# A minibinder against the ATP synthase delta/epsilon N-terminal domain

## The starting design and its binding site

The starting design was an 87-residue minibinder with three helices and a long C-terminal loop, set against a surface made mostly of beta strands. Its target was an ATP synthase F1 complex delta/epsilon subunit N-terminal domain-containing protein from the bacterial candidate phyla. Binding was never measured, and every structure and outcome described here is a computed prediction.

Target sequence: MSSAPSSQILQVIIRLKDRILWQGEATSFSSTNQIGPFDILPEHARFVGLIEQYITVHTLTKEEKWPIAKGILSVKDSVVEAYLDY

Starting binder: MTKEEAIRLIKAYSRKLLRLIDIMENDGDKYSKALKELIKTMEKIMEIAHKFKDDEDVKKEIYKFLFGVGEPYGAHGTKYQRYPGLQ

Backbone model:
Amino acid sequence: MSSAPSSQILQVIIRLKDRILWQGEATSFSSTNQIGPFDILPEHARFVGLIEQYITVHTLTKEEKWPIAKGILSVKDSVVEAYLDY
Amino acid sequence: MTKEEAIRLIKAYSRKLLRLIDIMENDGDKYSKALKELIKTMEKIMEIAHKFKDDEDVKKEIYKFLFGVGEPYGAHGTKYQRYPGLQ
């Protein structure tokens, strides 16, 4: 019945050692690893992996992008947490 | 390194990853040390994956617990997952 897109939204938290770099709702999260670029979409299954080079977050209205060194991505239940080492 | 040693290490590293993520979520004083150790551990898993790239049992063990990252055949940098409520 409802066409509401709540299952189409990620909750993204990008963490540094002592602060949150960015937090909000997104339609996708993108980064790279040793194999190449990849995307995380809403309702993605649980997964943990390396990330490097950059993070791109697409919101409903804009794209946010940050250069990064290395980090860890943790995905569960449409929540995406990135743990960066600057 | 033998195949059996590789599988044993992957299992141990997988348990370690879960502990390290829990530390980073719950203990800010230990965040940097836990993150560095987690990155090292993931790099070791990737080294094993490369060394045993043609071994299906080692590949299954890596994917059984860990992750879509580094799947031999996923979308080439794009990940799609099952949506239990939508499938």

Helix 2 supplied most of the contacts. Binder Tyr31 lay against target Leu16, Lys17 and Tyr83 and hydrogen-bonded to the target backbone at Arg15 and Leu84. Binder Leu35, Leu38, Ile39 and Met42 covered a hydrophobic patch around target Leu50 and Ile72, while binder Glu43 formed a salt bridge with target Lys70.

From helix 1, binder Ile21 met target Val48, and binder Met24 and Glu25 met target Tyr83. In the loop, binder Lys79 rested on target His44. Each mutant was made from the best design so far, and all swaps were in the binder.

## Helix 3 and the C-terminal loop

Glu71 to Asn was predicted to be neutral. The glutamate had no steady partner, and the asparagine only grazed target Ile35. The charge at this loop position seemed to matter little, and the starting design stayed in place.

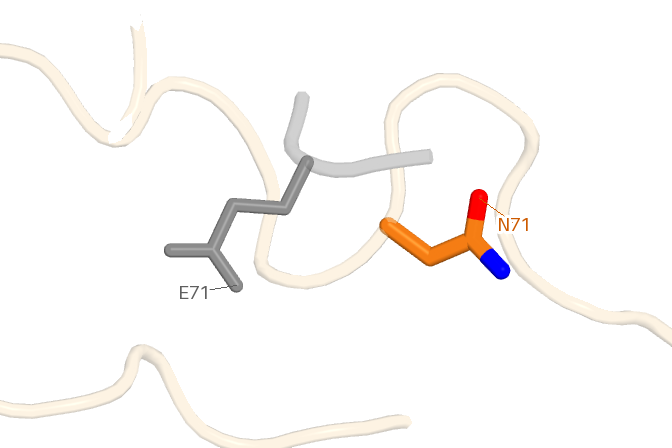
Glu71 to Asn, with the old side chain in gray and the new in orange; target residues, blue in these close-ups, are too distant to appear here. Throughout, dashed lines are the polar contacts of just the one model drawn; the discussion ignores those that don't recur across predictions.

Gln81 to Arg left the modelled interaction about as strong as before. The glutamine had made no consistent contact, and although the binder shifted, the longer arginine did no more than brush target Leu41. The swap was not kept.

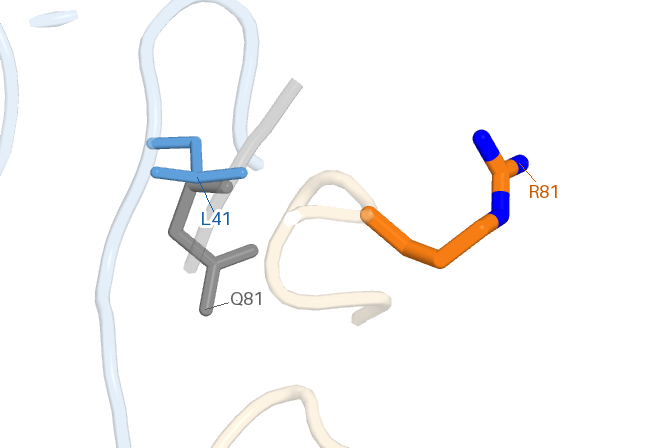
Gln81 to Arg near target Leu41, with the old binder laid onto the new pose.

Leu66 to Gln together with Tyr73 to Pro was favored by the calculation, and this mutant became the best design so far. At the binder's position 66, leucine had only skimmed target Phe47 and Val48, whereas glutamine packed against Phe47 and made a backbone-to-backbone hydrogen bond with Val48. Binder Pro73 lightly touched target His44, where the tyrosine had lacked a steady contact.

The pose shifted, adding a backbone hydrogen bond from binder Phe65 to target Arg46 and bringing binder Pro84 onto target Phe38. Leucine has the same backbone groups as glutamine, so the gain probably came from a better seating of the chain along the target strand. Neither swap was tested alone, and both were carried forward.

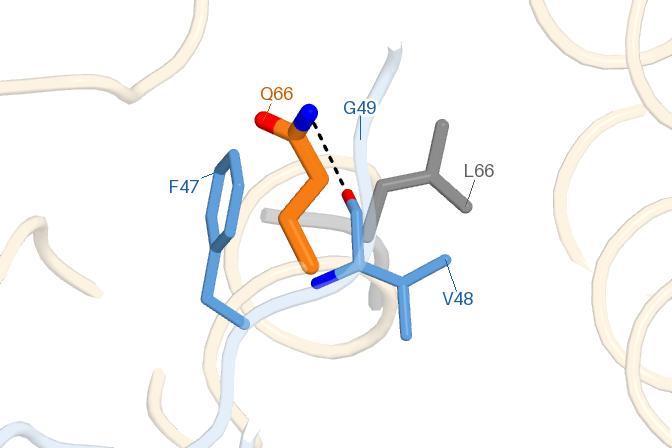
Leu66 to Gln beside target Phe47, Val48 and Gly49.

## Helices 1 and 2 and the loop

With Ser32 to Asp and Pro84 to Ile, the modelled interaction got weaker, and the pair was dropped. Binder Asp32 made fuller contact with target Lys17 than the serine had, but it also brought a negative charge close to target Asp85. Binder Pro84 had lain against target Phe38 and Phe47, and isoleucine kept only Phe47. Charge repulsion, a looser loop or both may have outweighed the new packing of binder Met42 on target Ile72 and binder Tyr80 on target Glu43.

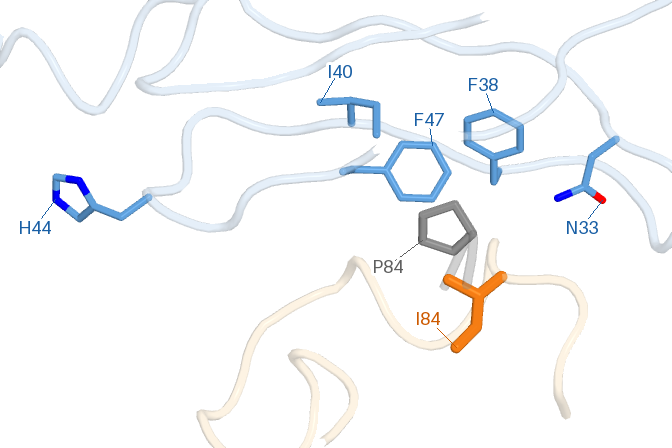
Pro84 to Ile among target Asn33, Phe38, Ile40, His44 and Phe47.

Ala75 to Asn made no appreciable difference to the prediction and was set aside. Neither side chain held a contact with the target, so the added amide apparently had nothing to pair with across the interface.

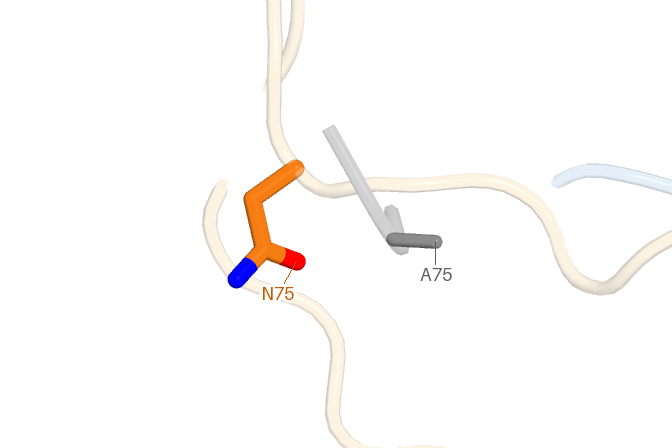
Ala75 to Asn, with the old binder laid onto the new pose and no target residue close enough to draw.

The combination of Met24 to Tyr and Arg82 to Phe was strongly disfavored by the calculation and was rejected. Binder Tyr24 kept the methionine's contact with target Tyr83 and added target Arg15. Binder Arg82, however, had formed a salt bridge with target Asp39, and phenylalanine found no steady partner in its place.

The binder moved, and its Glu25, Tyr31 and Phe65 lost their hydrogen bonds to target Tyr83, Arg15 and Arg46, respectively. Removing the charge may have released the loop, or the new ring may have displaced helix 1. This mutant could not separate the two.

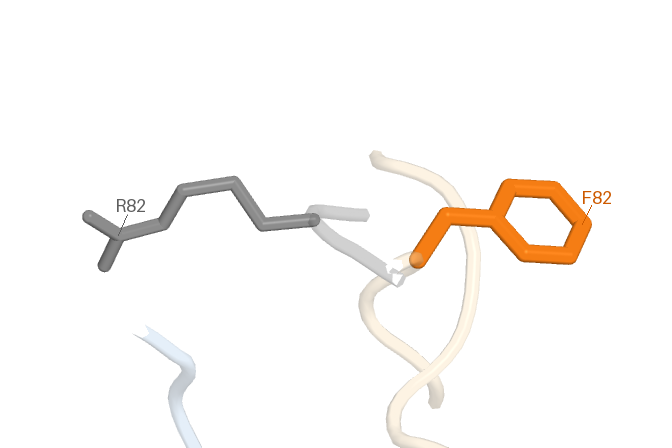
Arg82 to Phe, with the old binder laid onto the new pose and no target residue within drawing range.

## Around target Phe47 and Val48

Phe67 to Tyr came out neutral in the calculation and was not adopted. Both rings lay against target Phe47, suggesting that the extra hydroxyl was accommodated without adding much. Binder Arg82 gained packing on target Phe38 and a backbone hydrogen bond with target Asp39, with no net predicted benefit.

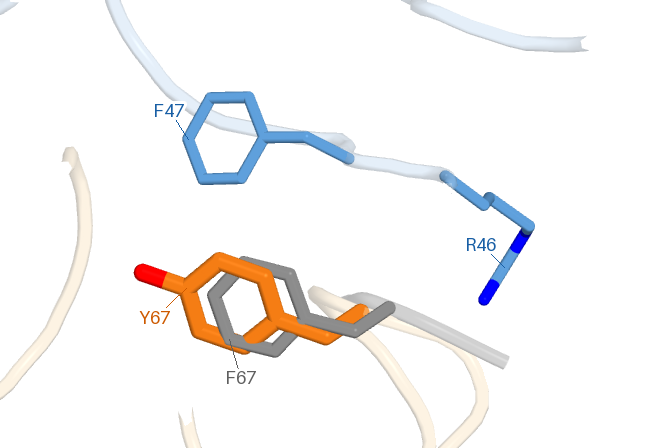
Phe67 to Tyr beside target Arg46 and Phe47.

Phe67 to Trp was predicted to be deleterious, so phenylalanine stayed. The indole settled on target Val48 instead of Phe47, and the pose changed. Binder Phe65 lost its hold on target Arg46 and Val48, and binder Pro84 left target Phe38. Taken with the tyrosine result, this suggested that position 67 had room for a single ring, while a fused ring displaced its neighbours.

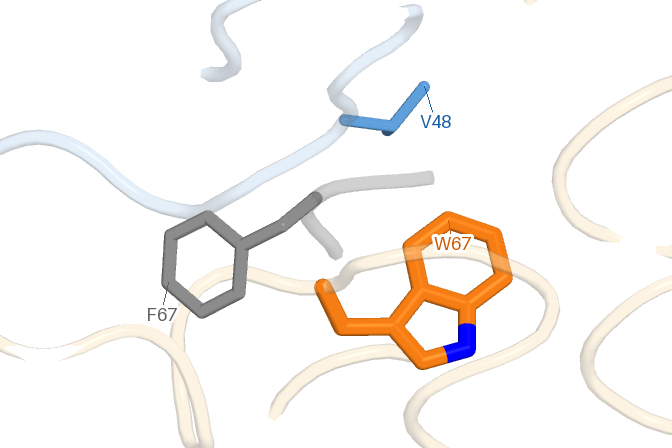
Phe67 to Trp at target Val48, with the old binder laid onto the new pose.

Pairing Ile21 to Tyr with Gln81 to Met left the predicted strength essentially unchanged, and neither was kept. Binder Ile21 by now rested on target Tyr83, and tyrosine extended that contact to target Ile72. Binder Met81 packed against target Phe47, where the glutamine had only grazed target Asp39. Binder Met42 also reached target Ile72, but binder Pro84 came off target Phe38, so gains and losses may have cancelled.

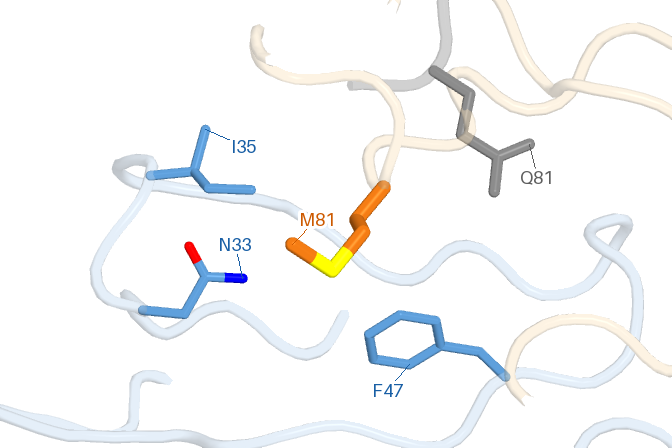
Gln81 to Met near target Asn33, Ile35 and Phe47, with the old binder laid onto the new pose.

Lys64 to Met with Phe65 to Trp weakened the modelled interaction and was discarded. Both original residues had made backbone hydrogen bonds to target Arg46, and the phenylalanine had also covered target Val48. Neither replacement held a steady contact. As the binder shifted, its Phe67 and Pro84 parted from target Phe47 and Phe38, respectively. Backbone bonds depend on how the chain sits, which probably explains how side-chain swaps could break them, though neither swap could be singled out.

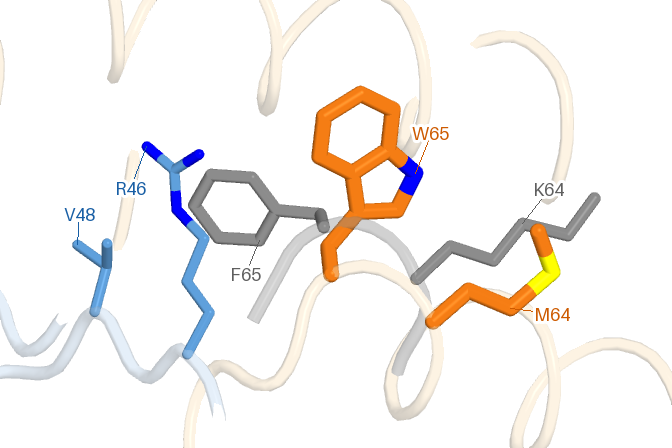
Lys64 to Met and Phe65 to Trp, with target Arg46 and Val48.

## Around target Ile72 and Tyr83

Leu38 to Ala was predicted to be beneficial and joined the best design so far. Alanine still touched target Ile72, as leucine had, while binder Leu17 gained contact with target Val48 and binder Ile21 with target Ile72. A plausible reading is that the smaller, helix-friendly side chain let helix 1 settle onto the hydrophobic patch.

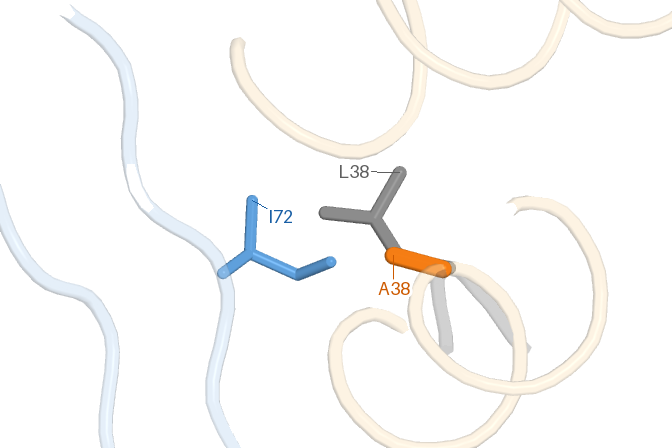
Leu38 to Ala against target Ile72.

The calculation was indifferent to Glu25 to Ser, and the glutamate was retained. Serine removed a negative charge from beside target Glu81 and packed against target Tyr83. Relieving that repulsion might have been expected to help, and the contacts did not explain why it failed to.

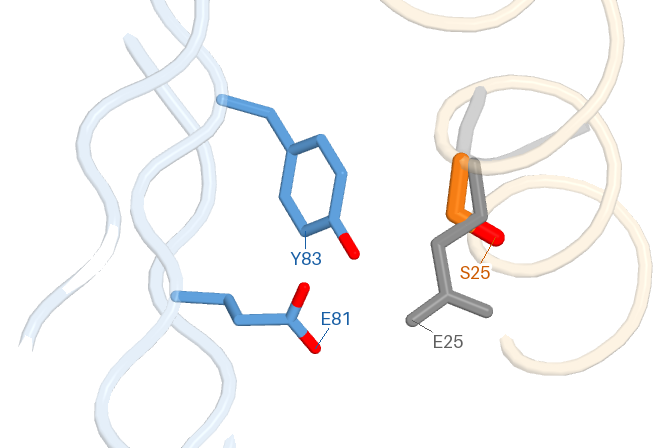
Glu25 to Ser near target Glu81 and Tyr83.

## The loop near target Phe38 and Asp39

Pro84 to Arg had a neutral predicted effect and was not carried forward. The proline's packing on target Phe38 gave way to packing and a salt bridge with target Asp39. Meanwhile, binder Tyr83 took up contact with target Phe38, and binder Gln81 with target Phe47. The loop seemed able to trade one set of contacts for another of similar worth.

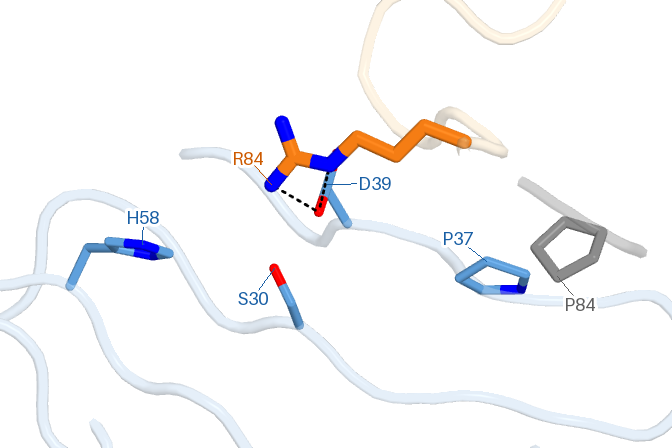
Pro84 to Arg with target Ser30, Pro37, Asp39 and His58, the old binder laid onto the new pose.

After Thr78 to Lys and Gly85 to Trp, the modelled interaction was about the same, and the pair was left out. Binder position 78 had no steady contact in either form. Binder Trp85 lay against target Asn33 and Phe47, whereas the glycine had merely brushed target Ile35. The extra packing brought no evident benefit, for reasons the contacts did not reveal.

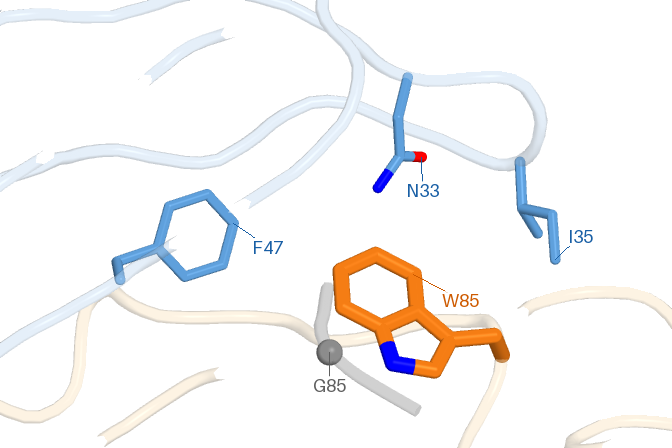
Gly85 to Trp near target Asn33, Ile35 and Phe47, with the old binder laid onto the new pose.

## The hydrophobic helical face and the loop

Ile21 to Trp was disfavored by the calculation, and isoleucine remained. The indole kept the contacts with target Ile72 and Tyr83 and spread onto target Val48 and Ser74. Yet binder Leu17, Met24 and Ala38 lost their packing on target Val48, Tyr83 and Ile72, respectively. Tyrosine had been tolerated here in an earlier double mutant, but the still larger tryptophan appeared to prop its neighbours off the surface.

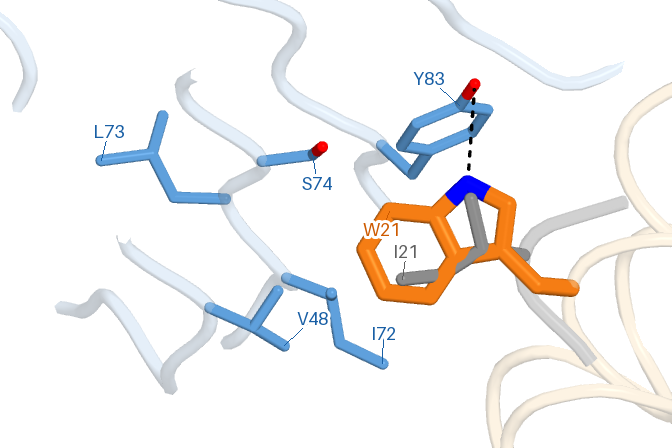
Ile21 to Trp among target Val48, Ile72, Leu73, Ser74 and Tyr83.

Ile39 to Val was predicted to be neutral and was not taken up. Valine preserved the contacts with target Leu50, Lys70 and Ile72 and added target Gly71. Either beta-branched hydrophobic side chain seemed adequate for this site.

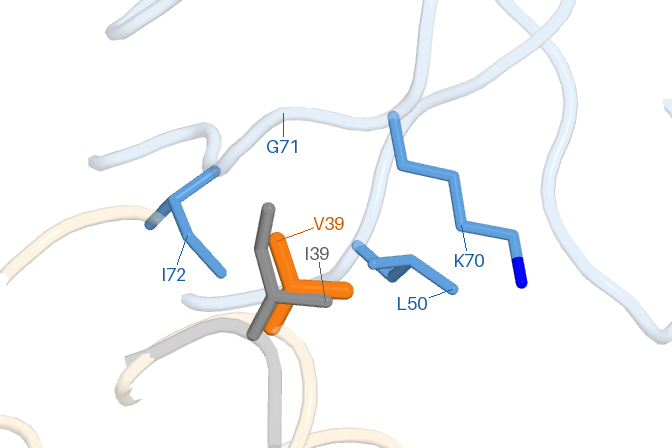
Ile39 to Val against target Leu50, Lys70, Gly71 and Ile72.

Leu17 to Ile made the modelled interaction stronger, giving a new best design so far. Leucine had packed against target Val48, which isoleucine only grazed, and binder Met42 now reached that valine. Because the two side chains are isomers, shape was the likely cause: moving the branch toward the backbone may have left room for the methionine.

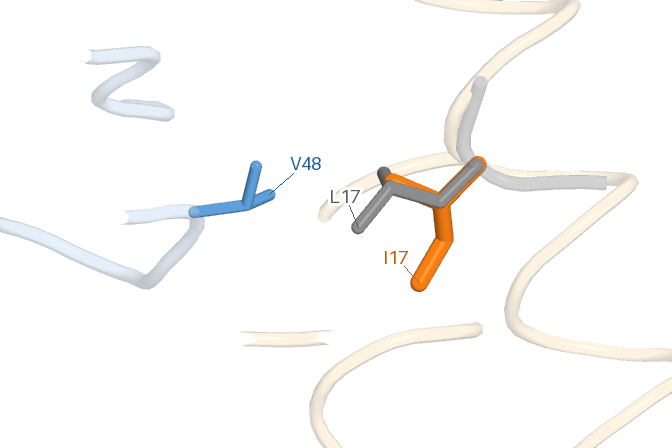
Leu17 to Ile beside target Val48.

Ala75 to Asn, tried on this new background, was again neutral in the calculation and was not kept. Neither residue engaged the target steadily. Binder Arg82 gained a backbone hydrogen bond to target Asp39 and binder Pro84 touched target Ile40, without a clear predicted advantage.

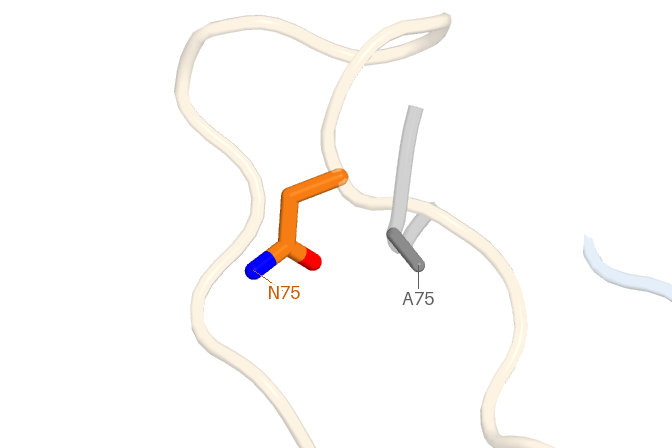
Ala75 to Asn, with the old binder laid onto the new pose and no target residue near enough to show.

## The whole interface

The best design overall carried Leu17 to Ile, Leu38 to Ala, Leu66 to Gln and Tyr73 to Pro. The calculation favored it over the start by a large margin, and its interface was predicted with confidence.

Final binder: MTKEEAIRLIKAYSRKILRLIDIMENDGDKYSKALKEAIKTMEKIMEIAHKFKDDEDVKKEIYKFQFGVGEPPGAHGTKYQRYPGLQ

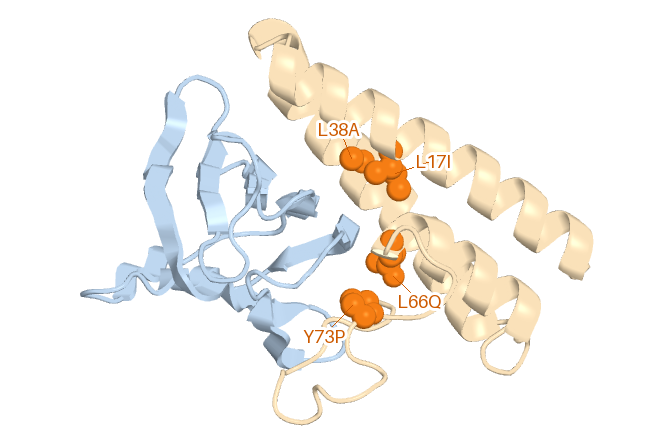
The final complex, with the target in pale blue, the binder in pale orange and the side chains that differ from the start as orange spheres.

The predictions favored a closely fitted hydrophobic face over target Val48, Leu50, Ile72 and Tyr83. On the binder, that meant medium-sized nonpolar side chains at 21, 24, 35, 39 and 42, a small one at 38, and isoleucine in preference to leucine at 17. Binder Tyr31 supplied a ring and hydrogen bonds at one end of this face, and binder Glu43 paired with target Lys70 at the other. Positions 31, 35, 42 and 43 were never varied, so their roles were inferred from contacts alone.

Along target Arg46 to Val48, the favored arrangement had backbone hydrogen bonds from binder Phe65 and Gln66, with Pro73 in the following loop and a single aromatic ring at 67 against target Phe47. Farther along, binder Arg82 offered a positive charge to target Asp39, and binder Pro84 covered target Phe38 and Phe47, although arginine also served at 84.

The predictions argued against tryptophan at binder positions 21 and 67. Less certainly, because the swaps came in pairs, they argued against disturbing positions 64 and 65, placing an acid near target Asp85 alongside isoleucine at binder position 84, or enlarging binder Met24 while removing the charge of binder Arg82. Overall, they favored side chains that let their neighbours reach the target over bulky ones that gained contacts at those neighbours' expense.